# Shaping a nanobody to a polar patch on a leucine-binding protein

A surface rich in charged side chains and exposed backbone is comfortable in water. To cover it, a binder must make up for the hydrogen bonds it displaces while finding enough nonpolar surface to rest against. That was the problem posed by a patch of loops and helices on this target, a leucine-binding protein domain-containing protein from Alphaproteobacteria.

The target sequence: MHFRNVPASPSGKIAVLSSNDDFGRDNIKGLKDGLGDAAGNIVAEVTYETSAPTIDSELVKLKFSGAGIFVNFASAKFAAQAIKKAAEIGWKPVHILHGNSQSISAVLKPAGLENARDIITAGYSKDPADAAWKDDPGLKRFSDFMARHMPGEDQDNSYVVYGYNAAQALVDVLKHCGDDLTRASVMRQAEALNGVHLDMLLPDIALTTSPSDHYPIERMQLQKFDGQNWVRFGSGVEGTLDKK

The starting nanobody (VHH): QVQLVESGGGLVQAGGSLRLSCAASGRTFSTYSMGWFRQAPGKEREFVAAIYSVTEYTYYADSVKGRFTISRDNAKNTVYLQMNSLKPEDTAVYYCAAKDYGSGKITNPNGYYYWGQGTQVTVSS

Computed backbone of the complex, before any changes:
Amino acid sequence: MHFRNVPASPSGKIAVLSSNDDFGRDNIKGLKDGLGDAAGNIVAEVTYETSAPTIDSELVKLKFSGAGIFVNFASAKFAAQAIKKAAEIGWKPVHILHGNSQSISAVLKPAGLENARDIITAGYSKDPADAAWKDDPGLKRFSDFMARHMPGEDQDNSYVVYGYNAAQALVDVLKHCGDDLTRASVMRQAEALNGVHLDMLLPDIALTTSPSDHYPIERMQLQKFDGQNWVRFGSGVEGTLDKK
Amino acid sequence: QVQLVESGGGLVQAGGSLRLSCAASGRTFSTYSMGWFRQAPGKEREFVAAIYSVTEYTYYADSVKGRFTISRDNAKNTVYLQMNSLKPEDTAVYYCAAKDYGSGKITNPNGYYYWGQGTQVTVSS
Repeated sequence: MHFRNVPASPSGKIAVLSSNDDFGRDNIKGLKDGLGDAAGNIVAEVTYETSAPTIDSELVKLKFSGAGIFVNFASAKFAAQAIKKAAEIGWKPVHILHGNSQSISAVLKPAGLENARDIITAGYSKDPADAAWKDDPGLKRFSDFMARHMPGEDQDNSYVVYGYNAAQALVDVLKHCGDDLTRASVMRQAEALNGVHLDMLLPDIALTTSPSDHYPIERMQLQKFDGQNWVRFGSGVEGTLDKK
Repeated sequence: QVQLVESGGGLVQAGGSLRLSCAASGRTFSTYSMGWFRQAPGKEREFVAAIYSVTEYTYYADSVKGRFTISRDNAKNTVYLQMNSLKPEDTAVYYCAAKDYGSGKITNPNGYYYWGQGTQVTVSS
């Protein structure tokens, strides 16, 4: 996730919540790299153990930092707890949420949708629980797939969205291989994706690769939660730091 | 929180029709998948019909398929159950319920977090 385009608070002070593991450390490194000289504005870095039952005390520490910007790198369950707790203790920073925790059904709804109002995230996939996509043909095809192959299961499962998009990409690669299904042919086609759209990618996001660039998604879309929907804004965020 | 209130129940002769309504309070109605369940005296609560939140796909118990239709109106925070060709076996208290993400299959009542008080439907022979 890239934070270069995140609006600065008037104070400029940043508090960061992350897991005490390699995922959390990578996110903090990415944040500091993106901030450059402004990394000195990070006034609190608070970690949580993934085995912890709650992170209430961590949120109190973050509030006491005096930061006007809260960078939330917590995963699903802990992201929801952080959102809920910030509201309970009256802490209203500019809240930046990691894209992996943007699920309305898994994170924002358990946290309380009003508690999640104005949270900012960057992402590249449609949320099947977001009514903004109600009439979207891509969502309809995804939902038809769910109804046919996984009847009665939650249709807003983000793991299924990931798998669905990945499978579509693979099918596109294999179709371009034709009868030549060697490893070399598959790799050649996987390295030659040119603006490939998938049903559950955001409209401005397409897969592009080359022999020298194996990162198919280099743009993310900024979104702000209005209490019901993720409202897209900005022109997208380039993902150059993810190439390291 | 979501509060649910059913209405539209009553006494009807076999072969007749009723339309049940479930009014929901709260801003988050559109984010819930909604279900109808029924319970006859001395029996366990059973699944009748459901409608998914965003996609509005519908799912029906085999015993009511073709006779009952579930629909929703998010602008009115209301879910409906149109019951046609009613049989004495449809006699029960009908409950409206709202389902959270990750709580299991849409047919499982244990996955429904909010419940209405119920409305009695009696089908005479």

All structures and effects on binding were computed, not measured, and reflect a prediction model's assessment of the interface. Each mutant was compared with the best design up to that point, called the parent sequence. Residues are numbered sequentially along each chain, not by an antibody scheme.

## 1. I106L

The first replacement exchanged isoleucine for its isomer in CDR3, the nanobody's third binding loop. I106 had no assignable contacts, because the starting design could not be placed reliably on the target. Predicted binding was greatly improved, and this mutant became the parent sequence.

L106 lay against target G152, E153 and D154, forming a backbone-to-backbone hydrogen bond with G152. Leucine branches farther from the main chain than isoleucine does, which may have let the two backbones approach.

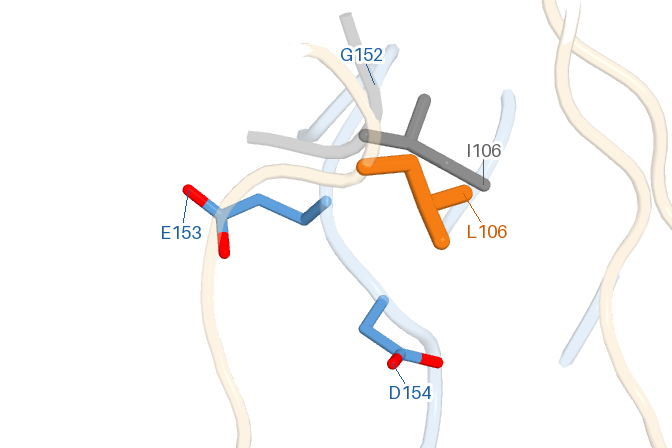
I106L beside target G152, E153 and D154, with the old side chain gray, the new one orange and target residues blue. Dashes in these pictures mark polar contacts in a single prediction; the description keeps to bonds found in a majority of the models.

## 2. S33R/Y59D/D100G

In the parent sequence, S33 in CDR1 grazed target D154, Y59 in CDR2 rested on target P151 and G152, and D100 in CDR3 just reached target K109. The mutant ranked far worse and was dropped.

No reliable pose remained. Aspartate would be a poor substitute for an aromatic ring against proline, and arginine might crowd position 33, but these effects could not be separated.

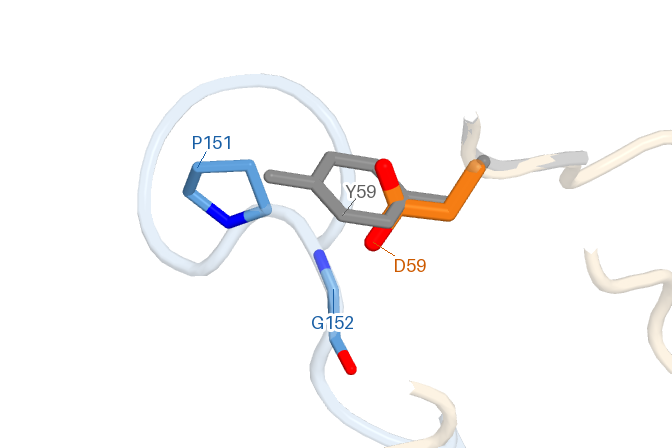
Y59D overlaid on the parent's pose, near target P151 and G152.

## 3. S33V

Binder S33, in faint contact with target D154, was next replaced alone. Predicted binding was reduced, so serine stayed.

V33 found no lasting partner, and contacts shifted elsewhere. New ones included a salt bridge from binder D100 to target K109, but binder Y52 lost its hold on target P128 and D156, and binder V54 left target K134. The branched side chain may have nudged the neighboring loops out of place.

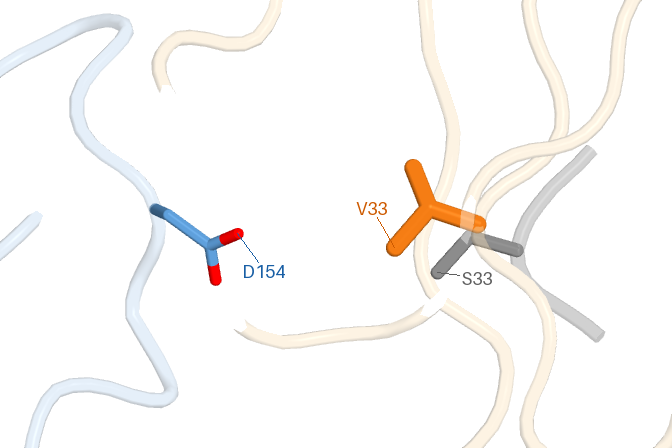
S33V beside target D154.

## 4. S33T/Y57F/Y59D

Along with S33 and Y59, this mutant changed Y57 in CDR2, which lay against target A147 and Q155 and hydrogen-bonded to the backbone of G152. It ranked far worse and was set aside.

The model could no longer place the nanobody with confidence. Losing the Y57 hydroxyl, losing the Y59 ring and adding a branch at position 33 were all plausible causes.

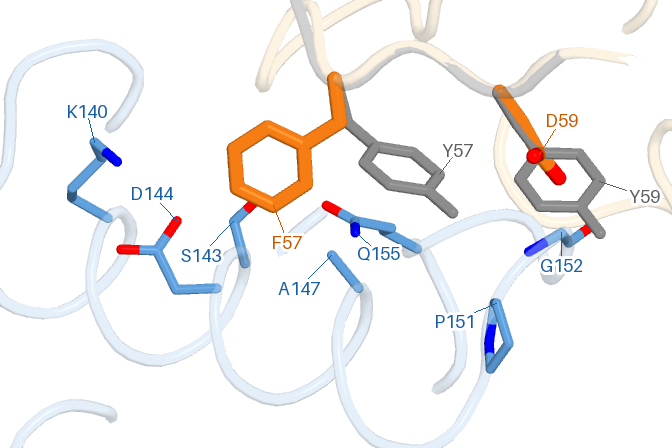
Y57F/Y59D overlaid on the parent's pose, with target residues including A147, P151, G152 and Q155.

## 5. G102N

G102 in CDR3 brushed target S105, D154 and D156. With asparagine there, predicted binding was essentially unchanged, and the parent sequence was retained.

N102 only skimmed the same aspartates. The position apparently had room for this side chain but little use for its amide.

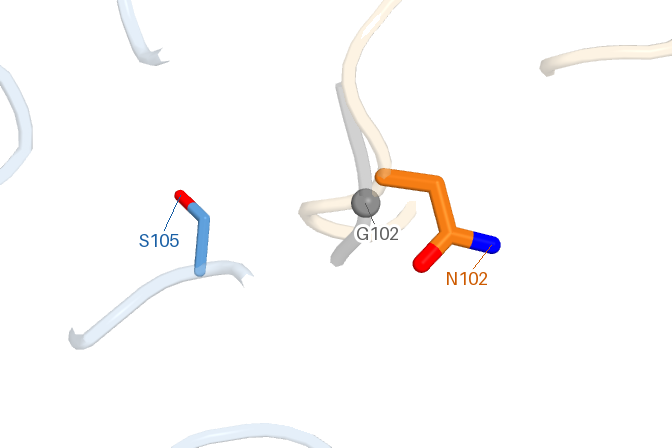
G102N near target S105.

## 6. V54A

V54 in CDR2 nestled against target A129, A131 and K134. Trimming it to alanine sharply reduced predicted binding, and valine was kept.

The mutant had no dependable pose. Since only two methyl groups were removed, valine probably supplied important nonpolar packing against the target's alanines and the hydrocarbon stem of its lysine.

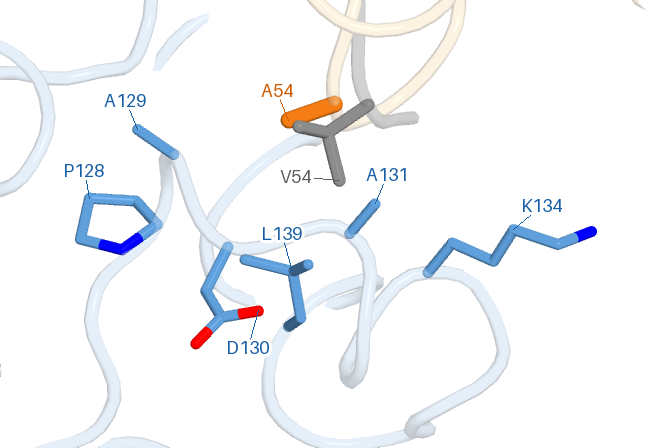
V54A overlaid on the parent's pose, among target P128, A129, D130, A131, K134 and L139.

## 7. Y113M

Binder Y113, near the end of CDR3, made no consistent contact with the target. The methionine mutant ranked better and became the parent sequence.

M113 had no steady partner in this model either, so direct contacts did not explain the gain. An effect on the shape of CDR3 was one possibility.

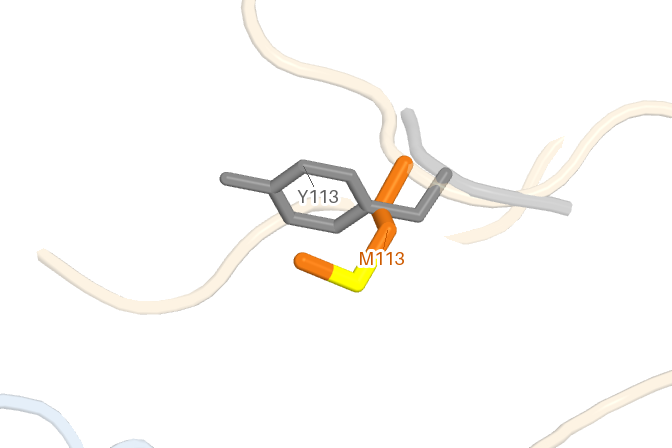
Y113M, with no target residue close enough to draw.

## 8. R27S/T31S/Y59S

In CDR1, R27 lightly touched target E114, and the T31 backbone hydrogen-bonded to target K109. Binder Y59 still covered target P151 and G152. Turning all three into serine greatly reduced predicted binding, and none of the replacements was kept.

The pose became uncertain. Serine could in principle preserve a backbone hydrogen bond, which cast more suspicion on the missing Y59 ring, though the CDR1 replacements may have contributed.

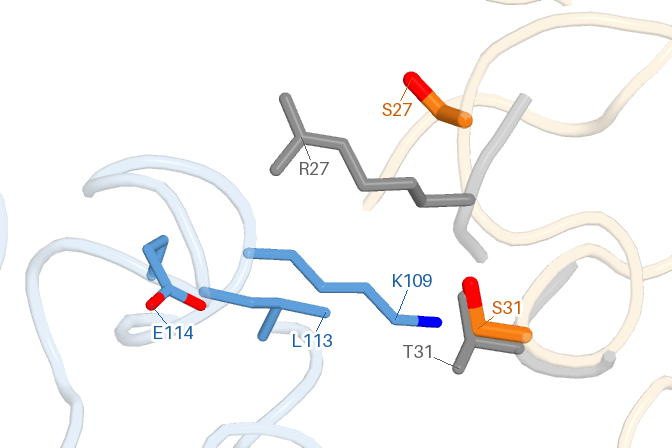
R27S/T31S near target K109, L113 and E114.

## 9. Y52H/K99R/D100S

Y52 in CDR2 lay along target D154, Q155 and D156 and hydrogen-bonded to the backbones of P128 and Q155. In CDR3, K99 formed a salt bridge with target D154, while D100 had no stable contact. Predicted binding was improved, and all three replacements were carried forward.

H52 hydrogen-bonded to target D156, R99 preserved the salt bridge, and S100 settled against target K109. Nearby, binder Y32 took over from Y101 in packing against that lysine. Shedding a negative charge near an acidic loop may have helped, as may the histidine's hydrogen bond, but no replacement was tested alone.

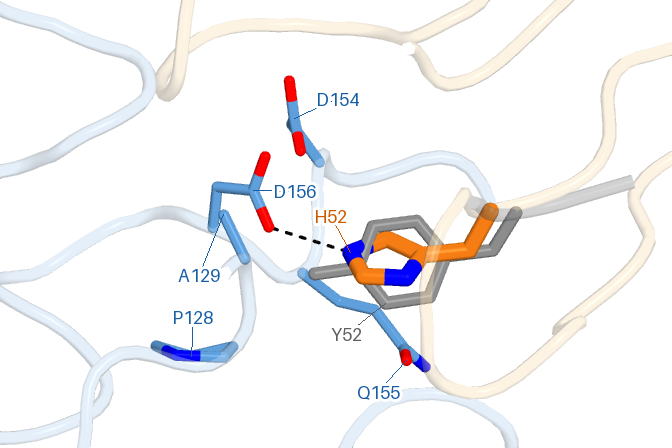
Y52H with target P128, A129, D154, Q155 and D156.

## 10. V54L/S100D/K105Y

Binder V54 sat against target A129, D130, A131 and K134. In CDR3, S100 contacted target K109, and K105 made a salt bridge with target E153. This mutant ranked far worse, leaving the parent sequence in place.

No trustworthy pose emerged. Leucine may have been too large for the valine's niche, tyrosine could not form the salt bridge, and aspartate restored a negative charge. Any of these could have mattered.

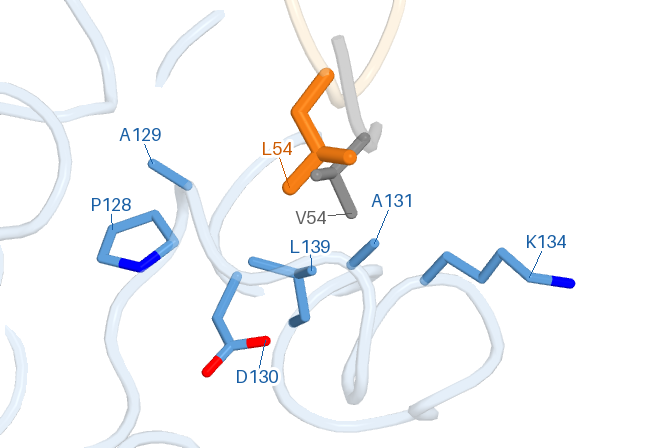
V54L among target P128, A129, D130, A131, K134 and L139.

## 11. Y32F

Y32 in CDR1 leaned on target K109. Removing its hydroxyl left predicted binding about the same, and the replacement was not adopted.

F32 kept that contact and also reached target L113. The hydroxyl seemed dispensable, and the added packing brought no clear benefit.

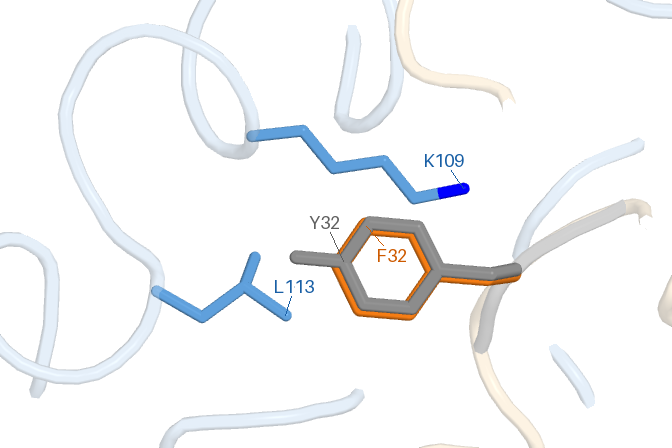
Y32F beside target K109 and L113.

## 12. S33P/S100Y/L106V

Binder S33 now grazed target K109, against which binder S100 also rested. Binder L106 lay along target G152 to D154, its backbone bonded to G152. Predicted binding was much reduced, and the mutant was discarded.

The model found no convincing placement. Valine branches next to the backbone, like the original isoleucine at 106, and may have revived the same problem. Proline could also have distorted CDR1, or tyrosine crowded position 100.

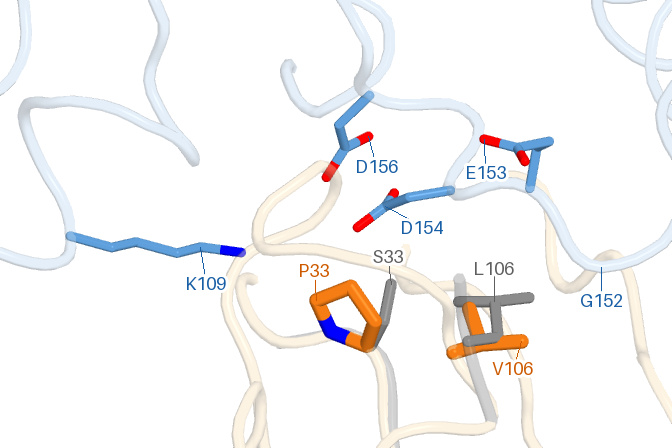
S33P/L106V overlaid on the parent's pose, with target K109, G152, E153, D154 and D156.

## 13. Y32F/Y101S/N108D

Binder Y32, resting on target K109, was replaced together with two CDR3 residues. Y101 only skimmed target S105 and D154, and N108 had no regular partner. The mutant ranked better and became the parent sequence.

F32 again reached target K109 and L113, while S101 made only glancing contacts and D108 no steady ones. The backbones of binder R27 and S103 gained hydrogen bonds to target Q228 and D154, respectively, although CDR2 gave up some contacts. Because Y32F alone had been neutral, the gain probably involved one or both CDR3 replacements, perhaps by letting that loop settle differently.

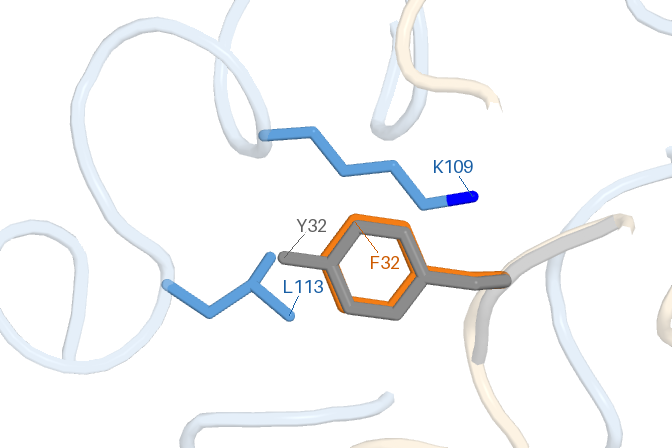
Y32F with target K109 and L113.

## 14. T28I/Y59S/R99N

T28 in CDR1 touched target L113, binder Y59 covered target P151 and G152, and binder R99 paired its charge with target D154. The mutant ranked far worse and was not kept.

This time a pose survived. I28 still met target L113, but S59 scarcely reached G152, and N99 lost the salt bridge. The bridge from binder K105 to target E153 also disappeared. Lost ring packing and charge pairing probably outweighed the hydrogen bonds gained elsewhere.

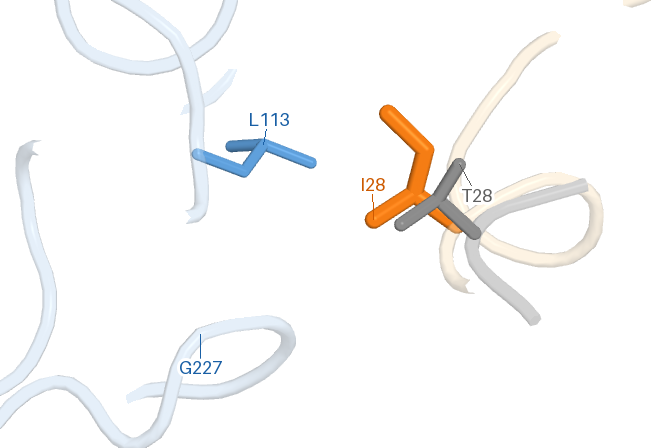
T28I near target L113 and G227.

## What this target wants from a binder

The best design was mutant 13, carrying Y32F/Y52H/K99R/D100S/Y101S/I106L/N108D/Y113M. It ranked far better than the start and had a confidently predicted interface.

The final sequence: QVQLVESGGGLVQAGGSLRLSCAASGRTFSTFSMGWFRQAPGKEREFVAAIHSVTEYTYYADSVKGRFTISRDNAKNTVYLQMNSLKPEDTAVYYCAARSSGSGKLTDPNGYMYWGQGTQVTVSS

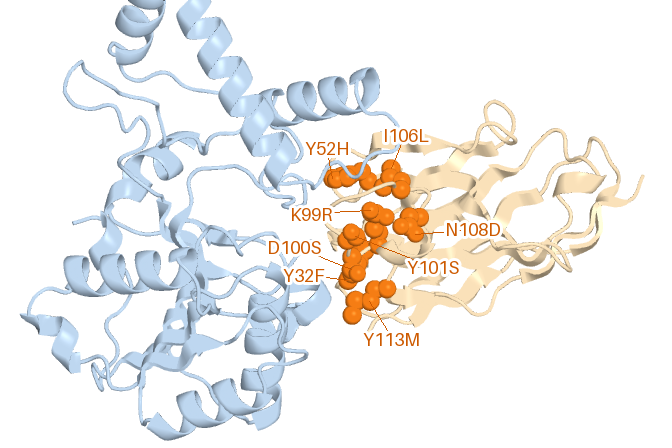
The final complex, with the target pale blue, the binder pale orange and side chains that differ from the start as orange spheres.

The predictions favored a binder that gripped the target's acidic loop from P151 to N157 through both backbone and side chains. Binder G102, S103, G104 and L106 supplied backbone hydrogen bonds, with leucine strongly preferred over isoleucine at 106. Positive residues at binder positions 99 and 105 paired with target D154 and E153, and binder H52 offered a hydrogen bond to target D156.

Around this polar center, the favored design used closely fitted packing: valine at 54 against the target's A129 to K134 stretch, tyrosines at 57 and 59 over target A147 and P151, and an aromatic ring at 32 beside target K109.

The predictions argued most directly against alanine at 54, valine at 33 and isoleucine at 106. Every mutant that lost the Y59 ring or the positive charge at 99 or 105 also ranked far worse. Those losses always came with other replacements, so the evidence was less direct, but it favored keeping the ring and both charges.